# Editing a minibinder against Achromobacter acyl dehydratase 2

The starting design is a 67-residue minibinder that lays its second strand alongside a strand of acyl dehydratase 2 from Achromobacter, while its loops rest on a neighboring, largely hydrophobic surface.

Target sequence: MAEPTDIGTILSRGTATAEMGRLKFFSKAIGENNPIYFEESAALAAGYRGIPIPPTFLFCLNGEAAASSNTMSRLQLDLARVLHAEQAFTYKKMAYAGDVLQFETKVADVYDKKDGQLHFVVLETAVSDVNGDAVAQLRSTIVERRNG

Starting binder sequence: MAKKETKTVKITHKEAKEAIKKSLKKNGIDPNDPEAQLYINGVPSPVKGFIPKEGDTLRIIYTDAEE

Folding the sequences together gives this model.
């Protein structure tokens, strides 16, 4: 069970590379058809330095960057009772195919609802480039059902 | 029906709902999930055609567990 004293705890730090084949596959899988996500020439013509990371794919890259971390067990969450309630992305600047990104995840909040039947943990991930400049912030709200 | 012949469309069956949730975590969040409410800068919006700019916020809400 995560506790309010866990707020601010760094759960993981890691890196992931925005590999082009994965970006294109993800864009196709979610039904995106804008050429900037598939063709470097189209991205350059639109003013980007390369194929951009499609919206939401930073979540997958964070999972890769945190793969060696035991985030759920460090928070003592029972995966059989856990739901992903909300995912948020706040964008700071565009990142592109080939970029190496840094991910740092911390506990941002812990609280209960319904007299402790619902246990909420909020995780925040700072995403930065190799220079340490901010790329995005991810915020994941996880709920664990305690009695059934 | 040739849906098995090619790559998978991960959200083709209701009984695969649990596997789809795991796949979305592995491959990123699917912004077209019909069971999700999606907001861009506080406005209900589809993700298709969205190109993130500085300051944009995208939220995907999957459950009413807070009711």
């Amino acid at each position: 069970m995560a506790e309010p004293t866990d707020i601010g705890t760094i759960l993981s730090r890691g890196t992931a590379t925005a590999e082009m084949g994965r970006l294109k596959f993800f864009s196709k899988a979610i039904g995106e058809n804008n050429p900037i996500y598939f063709e470097e020439s189209a991205a350059l013509a639109a003013g980007y330095r390369g194929i951009p990371i499609p919206p939401t794919f930073l979540f997958c890259l964070n999972g890769e960057a945190a793969a060696s971390s035991n985030t759920m067990s460090r928070l003592q969450l029972d995966l059989a009772r856990v739901l992903h309630a909300e995912q948020a992305f706040t964008y700071k600047k565009m990142a592109y195919a080939g970029d190496v990104l840094q991910f740092e995840t911390k506990v941002a909040d812990v609280y209960d609802k319904k007299d402790g039947q619902l246990h909420f943990v909020v995780l925040e991930t700072a995403v930065s480039d190799v220079n340490g400049d901010a790329v995005a912030q991810l915020r994941s709200t996880i709920v664990e059902r305690r009695n059934g | 029906m040739a849906k098995k012949e090619t790559k998978t469309v991960k959200i083709t069956h209701k009984e695969a709902k649990e596997a789809i949730k795991k796949s979305l975590k592995k491959n990123g969040i699917d912004p077209n999930d019909p069971e999700a409410q999606l907001y861009i800068n506080g406005v209900p919006s589809p993700v298709k055609g969205f190109i993130p700019k500085e300051g944009d916020t995208l939220r995907i809400i999957y459950t009413d567990a807070e009711e």

The binder strand from Gly55 to Tyr62 makes backbone hydrogen bonds with target Tyr91, Phe89, Gln87 and Ala85. Binder Phe50 and Pro52 sit against target Pro55 and Tyr91, and the acidic tail reaches target Lys113. All structures and effects described here are computed predictions, with no experimental test behind them.

## Trial 1: Lys48 to Ser and Gly55 to Trp

Changing Lys48 to Ser and Gly55 to Trp is predicted to boost binding. Trp55 keeps the backbone bond to target Tyr91 and adds packing against target Lys92, whose long aliphatic stem suits an aromatic ring. In the loop, Ser48 rests on target Glu32, which lysine only grazed. The pose also shifts, bringing binder His13 and Ser23 into contact, so this trial alone cannot assign credit. Both edits carry forward.

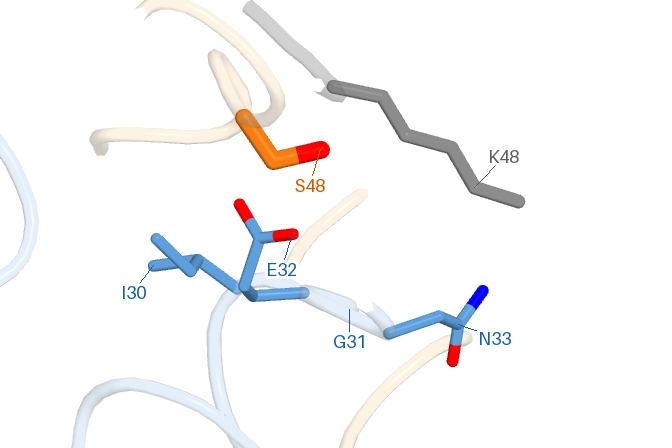
Lys48 to Ser, with the old side chain in gray, the new one in orange, and target Ile30, Gly31, Glu32 and Asn33 in blue. Throughout, dashed lines are the polar contacts of just the one model drawn; the text follows the consensus of the predictions, so the two can differ.

## Trial 2: Tyr39 to Ile and Ile61 to Lys

With Tyr39 to Ile and Ile61 to Lys, predicted affinity falls sharply. Tyr39, on the second helix, had leaned on target Phe25, and Ile61 on target Glu86. Losing the aromatic pairing may matter, but the variant cannot be placed reliably, so the cause stays open.

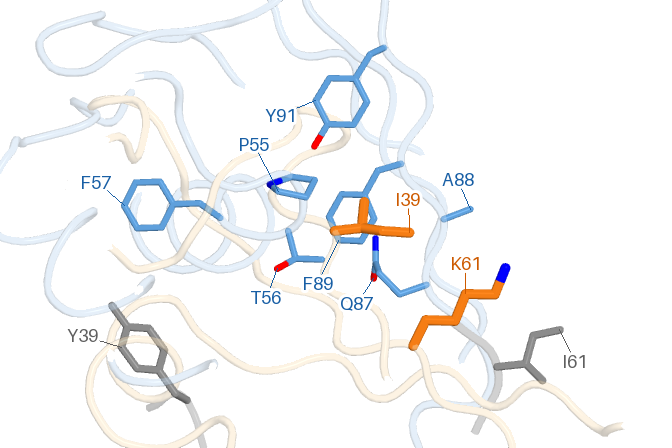
Tyr39 to Ile and Ile61 to Lys, overlaid on the earlier pose, with target Pro55, Thr56, Phe89 and Tyr91.

## Trial 3: Ile29 to Tyr and Arg59 to Asn

Ile29 to Tyr plus Arg59 to Asn is expected to hurt badly. Loop residue Ile29 had nestled against target Phe25 and Lys28, while Arg59 formed a salt bridge with target Glu86 that neutral asparagine cannot reproduce. No dependable pose emerges, and either edit could be responsible.

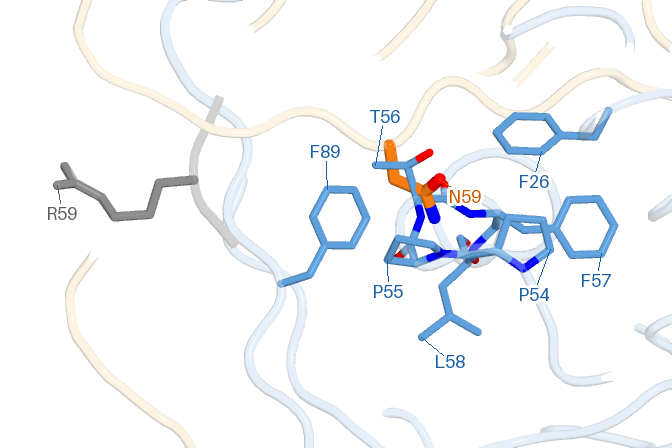
Arg59 to Asn, overlaid on the earlier pose, with target Phe26, Thr56, Phe57 and Phe89.

## Trial 4: Ser23 to Leu and Ala36 to Leu

The helix edits Ser23 to Leu and Ala36 to Leu are predicted to destabilize the complex severely. Ser23 had hydrogen-bonded to the target backbone at Lys28, Ala29 and Gly31, and Ala36 lay against target Phe25. Leucine has no hydroxyl and might crowd either spot, though the resulting geometry is uncertain.

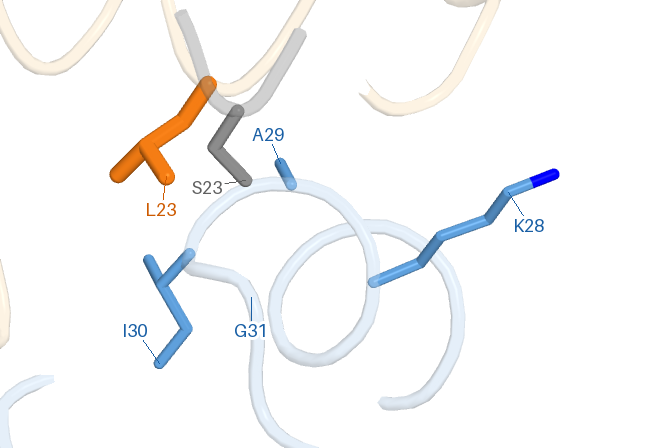
Ser23 to Leu, with target Lys28, Ala29, Ile30 and Gly31.

## Trial 5: Ile29 to Leu and Asp64 to Gln

For Ile29 to Leu with Asp64 to Gln, the predicted effect is strongly negative. Asp64 only brushed target Leu83, so one possibility is that target Phe25 and Lys28 prefer the branching of isoleucine. Without a trustworthy pose, the tail edit remains a suspect too.

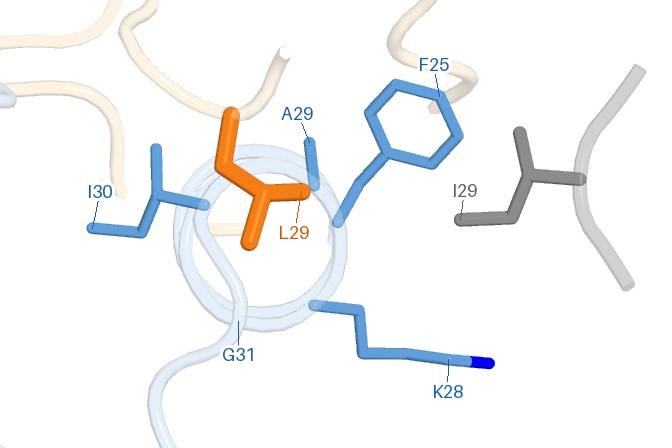
Ile29 to Leu, overlaid on the earlier pose, with target Phe25, Lys28 and Ala29.

## Trial 6: Ser48 to Val and Tyr62 to Lys

Combining Ser48 to Val and Tyr62 to Lys is predicted to diminish binding greatly. Ser48 had touched target Glu32, while Tyr62 covered target His84 and Ala85 at the end of the paired strand. A flexible, charged lysine may replace that ring poorly, but the edits are not separated and the binding mode is unresolved.

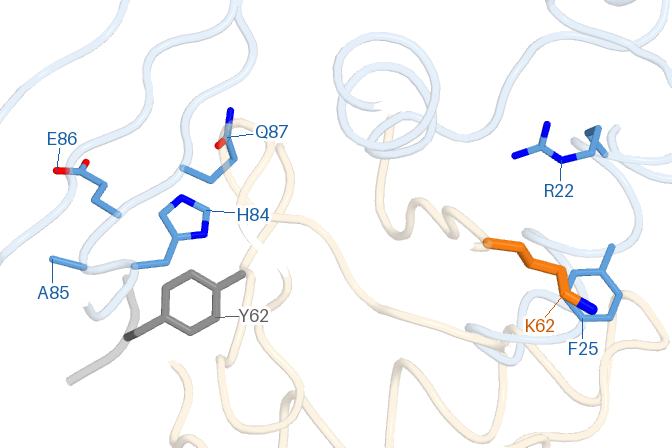
Tyr62 to Lys, overlaid on the earlier pose, with target His84, Ala85, Glu86 and Gln87.

## Trial 7: Arg59 to Lys

Arg59 to Lys alone makes predicted affinity fall steeply, leaving no reliable pose. The positive charge survives, which suggests that the salt bridge to target Glu86 depends on arginine's longer reach or its forked hydrogen-bonding group.

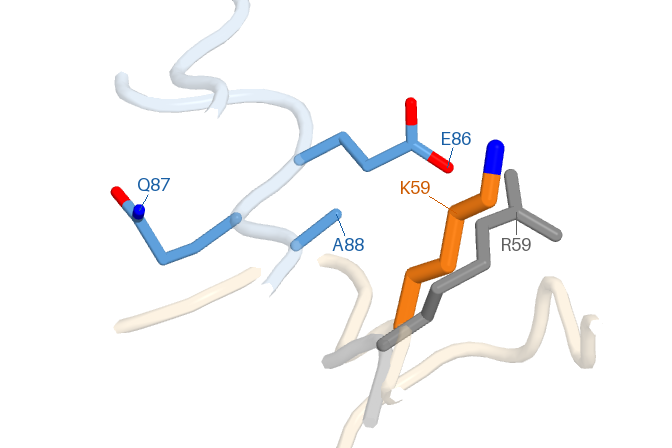
Arg59 to Lys, with target Glu86, Gln87 and Ala88.

## Trial 8: Ser48 to Lys

Ser48 to Lys, which restores the original residue, is expected to help. Lysine now lies against target Gly31 as well as Glu32, and its charge plausibly suits that acidic neighbor, although no salt bridge appears. This becomes the best design so far. It differs from the start only by Trp55, so the tryptophan is favorable by itself.

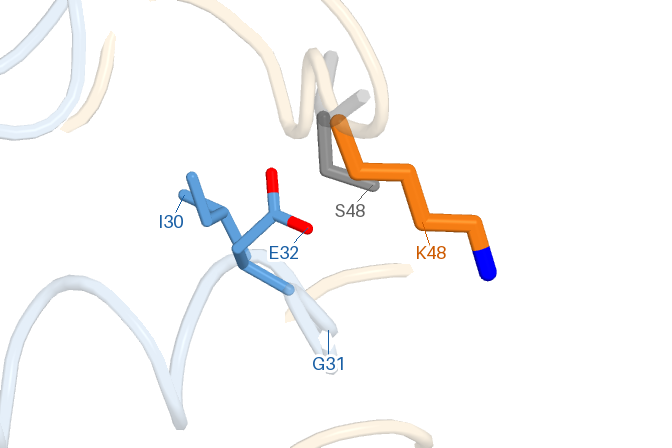
Ser48 to Lys, with target Ile30, Gly31 and Glu32.

## Trial 9: Asp33 to Glu and Ser45 to Pro

With the loop edits Asp33 to Glu and Ser45 to Pro, predicted affinity rises. Ser45 had skimmed target Ile30 and Thr56, whereas Pro45 settles against target Thr56, Phe59, Gln87 and Phe89 and makes a backbone hydrogen bond to Thr56. Binder Pro44 also gains target Phe26 and Cys60.

Proline probably stiffens the loop while offering a nonpolar ring to this aromatic patch. Glu33 hardly reaches target Phe25, but a contribution cannot be excluded. Both edits are kept in the best design so far.

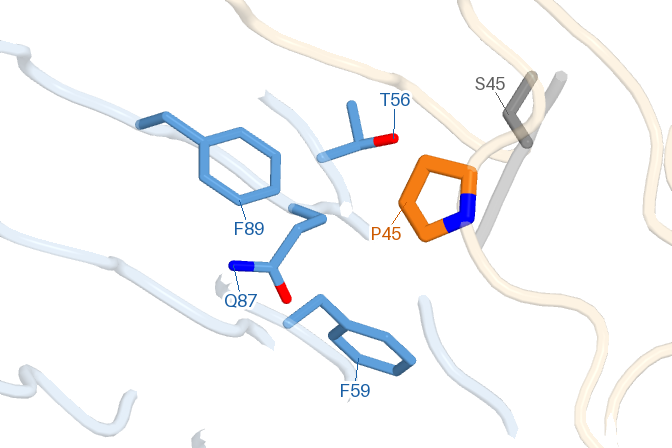
Ser45 to Pro, with target Thr56, Phe59, Gln87 and Phe89.

## Trial 10: Tyr62 to Phe

Tyr62 to Phe is predicted to destabilize the complex greatly, and the binder's placement becomes uncertain. Only a hydroxyl is removed, and phenylalanine could in principle keep both the packing on target His84 and Ala85 and the backbone bond. The contacts do not explain this result.

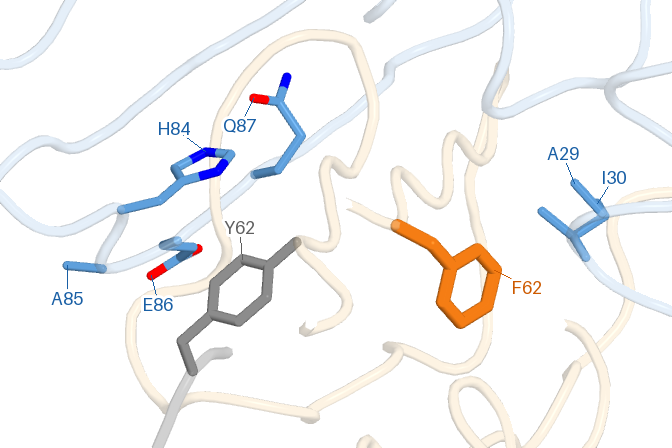
Tyr62 to Phe, overlaid on the earlier pose, with target His84, Ala85, Glu86 and Gln87.

## Trial 11: Ile20 to Leu and Tyr39 to Lys

Ile20 to Leu with Tyr39 to Lys is expected to hurt. Binder position 20 stays at the fringe of the interface. Tyr39, however, had spanned target Phe25, Phe26, Ala29 and Cys60, and lysine retains only Phe25. Poorer coverage of this hydrophobic patch is the likelier cause.

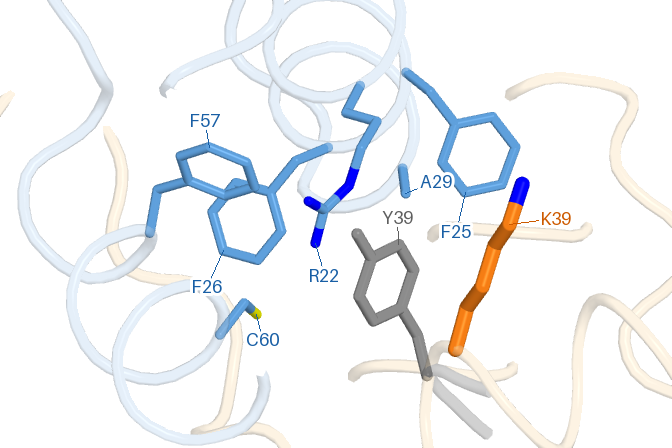
Tyr39 to Lys, with target Phe25, Phe26, Ala29 and Cys60.

## Trial 12: Leu24 to Glu and Glu35 to Tyr

Leu24 to Glu and Glu35 to Tyr together are predicted to diminish binding sharply. Tyr35 adds a hydrogen bond to target Glu19 and packing on target Gly21 and Arg22. Glu24, though, gives up leucine's fit against target Phe25 and Ala29, and binder Pro44 and Pro45 lose contacts. The additions apparently cannot offset disturbing the hydrophobic center.

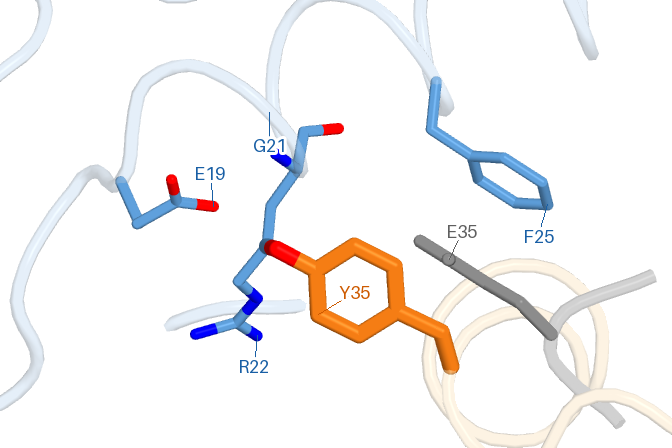
Glu35 to Tyr, with target Glu19, Gly21, Arg22 and Phe25.

## Trial 13: Ile60 to Pro

Ile60 to Pro leaves predicted affinity about unchanged. Proline often disrupts strands because it lacks an amide hydrogen, yet here the backbone bond to target Gln87 persists, presumably through the proline carbonyl. Packing on target Phe89 also survives. The edit is not kept.

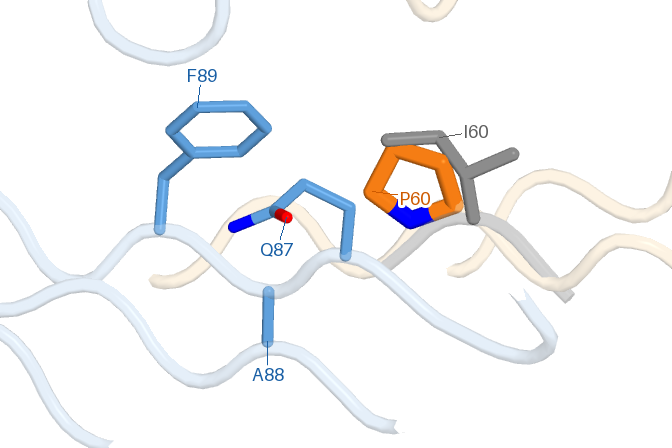
Ile60 to Pro, with target Gln87, Ala88 and Phe89.

## Trial 14: Pro44 to Trp and Lys53 to Met

The predicted effect of Pro44 to Trp with Lys53 to Met is negative. Trp44 still meets target Phe26, Phe59 and Cys60, and binder position 53 remains marginal. However, binder Pro45 loses target Thr56 and Gln87, suggesting that the larger ring displaces the loop.

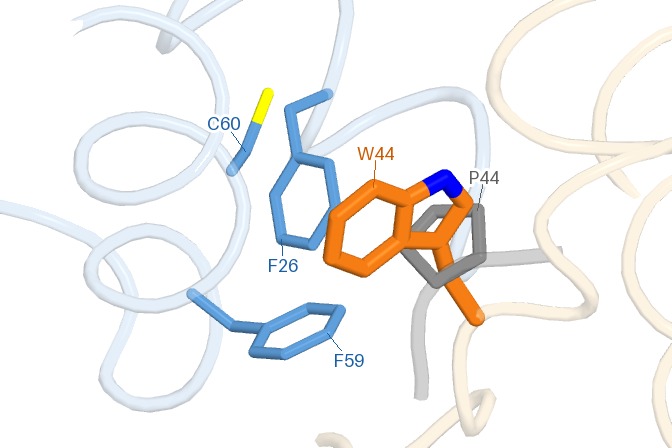
Pro44 to Trp, with target Phe26, Phe59 and Cys60.

## Trial 15: Lys53 to Glu and Asp56 to Thr

After Lys53 to Glu and Asp56 to Thr, predicted affinity falls a long way. Lys53 had scarcely met target Tyr91, and Asp56 bonded to it through the backbone, which threonine could also do. These contacts offer no clear explanation, and the variant has no credible pose to inspect.

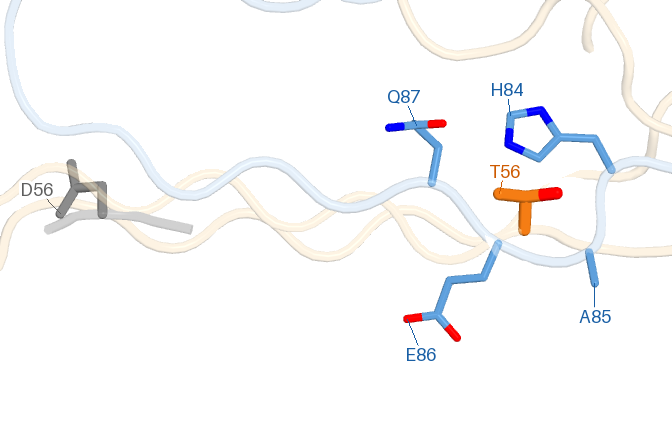
Asp56 to Thr, overlaid on the earlier pose, with target His84, Ala85, Glu86 and Gln87.

## Trial 16: Pro44 to Arg and Asp56 to Asn

Pro44 to Arg with Asp56 to Asn is expected to hurt severely. Asn56 preserves the bond to target Tyr91, while Arg44 brings a charge against target Phe26, Phe59 and Cys60. Binder Pro45, Pro46 and Lys48 all shed contacts, consistent with a loop that needs Pro44, although losing the aspartate may also matter.

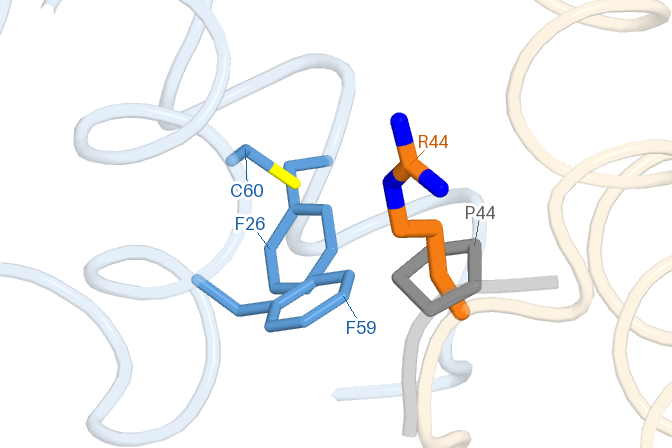
Pro44 to Arg, with target Phe26, Phe59 and Cys60.

## Trial 17: Glu66 to Trp and Glu67 to Gln

The tail edits Glu66 to Trp and Glu67 to Gln have a roughly neutral predicted effect. Trp66 trades the salt bridge with target Lys113 for contacts with target Ala85 and Thr141, staying on target Phe120. Gln67 keeps the backbone bond to target Arg145. Gains and losses seem to cancel, and neither edit is retained.

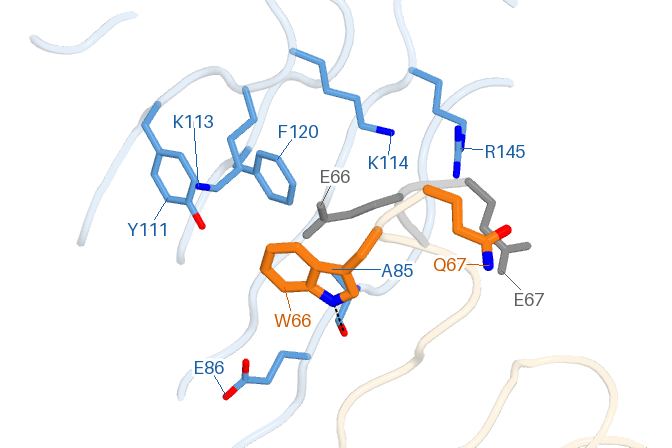
Glu66 to Trp and Glu67 to Gln, with target Ala85, Lys113, Phe120 and Arg145.

## Trial 18: Pro45 to Leu and Tyr62 to Phe

With Pro45 to Leu and Tyr62 to Phe, predicted affinity holds about steady. Leu45 covers target Thr56, Phe59 and Gln87 without proline's hydrogen bond, and Phe62 keeps tyrosine's contacts. Compared with trial 10, this suggests that the need for the hydroxyl depends on context, or that the prediction here is fragile. The pair is not adopted.

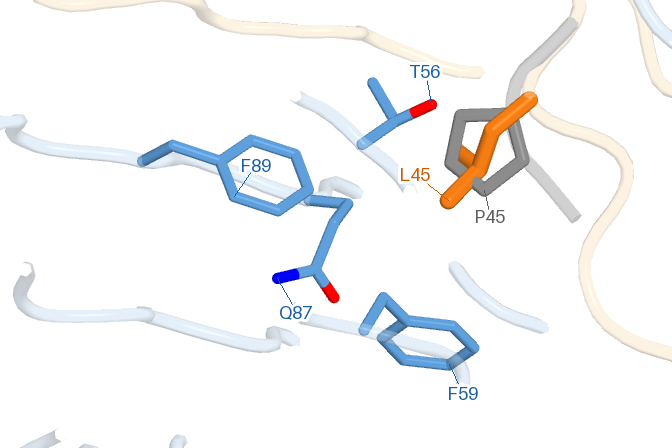
Pro45 to Leu, with target Thr56, Phe59, Gln87 and Phe89.

## Trial 19: Lys48 to Glu

Lys48 to Glu is predicted to diminish binding. Contact with target Gly31 and Glu32 disappears, and binder Pro44 slips off target Phe26 and Cys60. Repulsion between the glutamates is a reasonable inference, and a charge effect also fits lysine's advantage over serine.

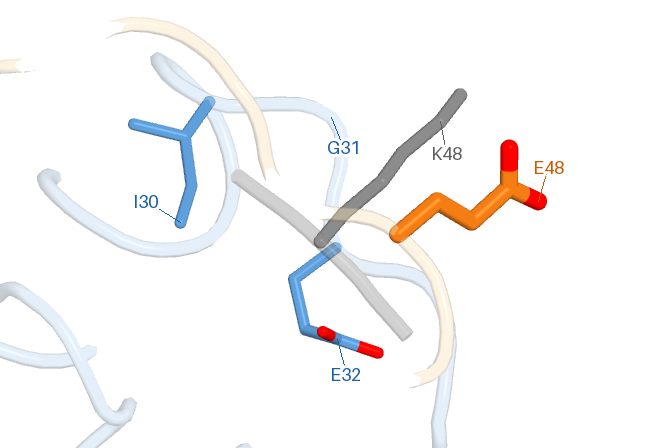
Lys48 to Glu, with target Ile30, Gly31 and Glu32.

## The final design and what the target wants

The overall best is the trial 9 design, carrying Asp33 to Glu, Ser45 to Pro and Gly55 to Trp. Its interface is modelled with confidence, and its predicted binding is far better than at the start.

Final binder sequence: MAKKETKTVKITHKEAKEAIKKSLKKNGIDPNEPEAQLYINGVPPPVKGFIPKEWDTLRIIYTDAEE

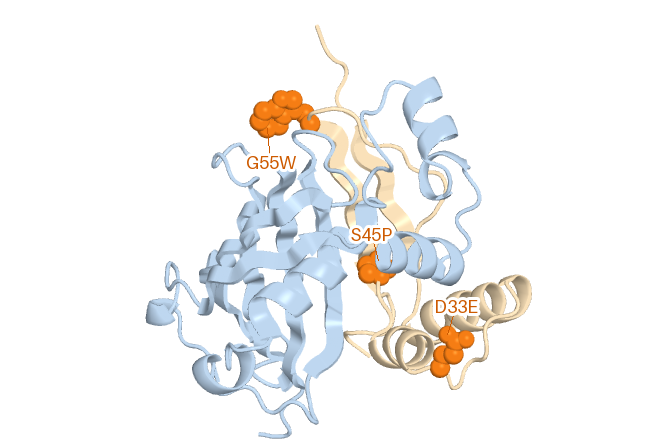
The final complex, with the target in pale blue, the binder in pale orange, and side chains that differ from the start as orange spheres.

The predictions favor a binder strand paired along target Ala85 to Tyr91, with tryptophan at binder position 55, arginine at 59 facing target Glu86, and tyrosine as the safest choice at 62. Over the target's Phe25, Phe26, Phe59 and Phe89, they favor hydrophobic cover from binder Leu24, Ile29 and Tyr39 and a compact Pro44–Pro45 loop, though that evidence comes from paired edits. Near target Glu32, lysine is preferred at binder position 48.

Binder position 60 and the last two residues tolerate the changes tried without benefiting. The predictions argue against charges on the hydrophobic patch, bulk at binder positions 23 and 44, an acid at 48, and even the conservative swap to lysine at 59.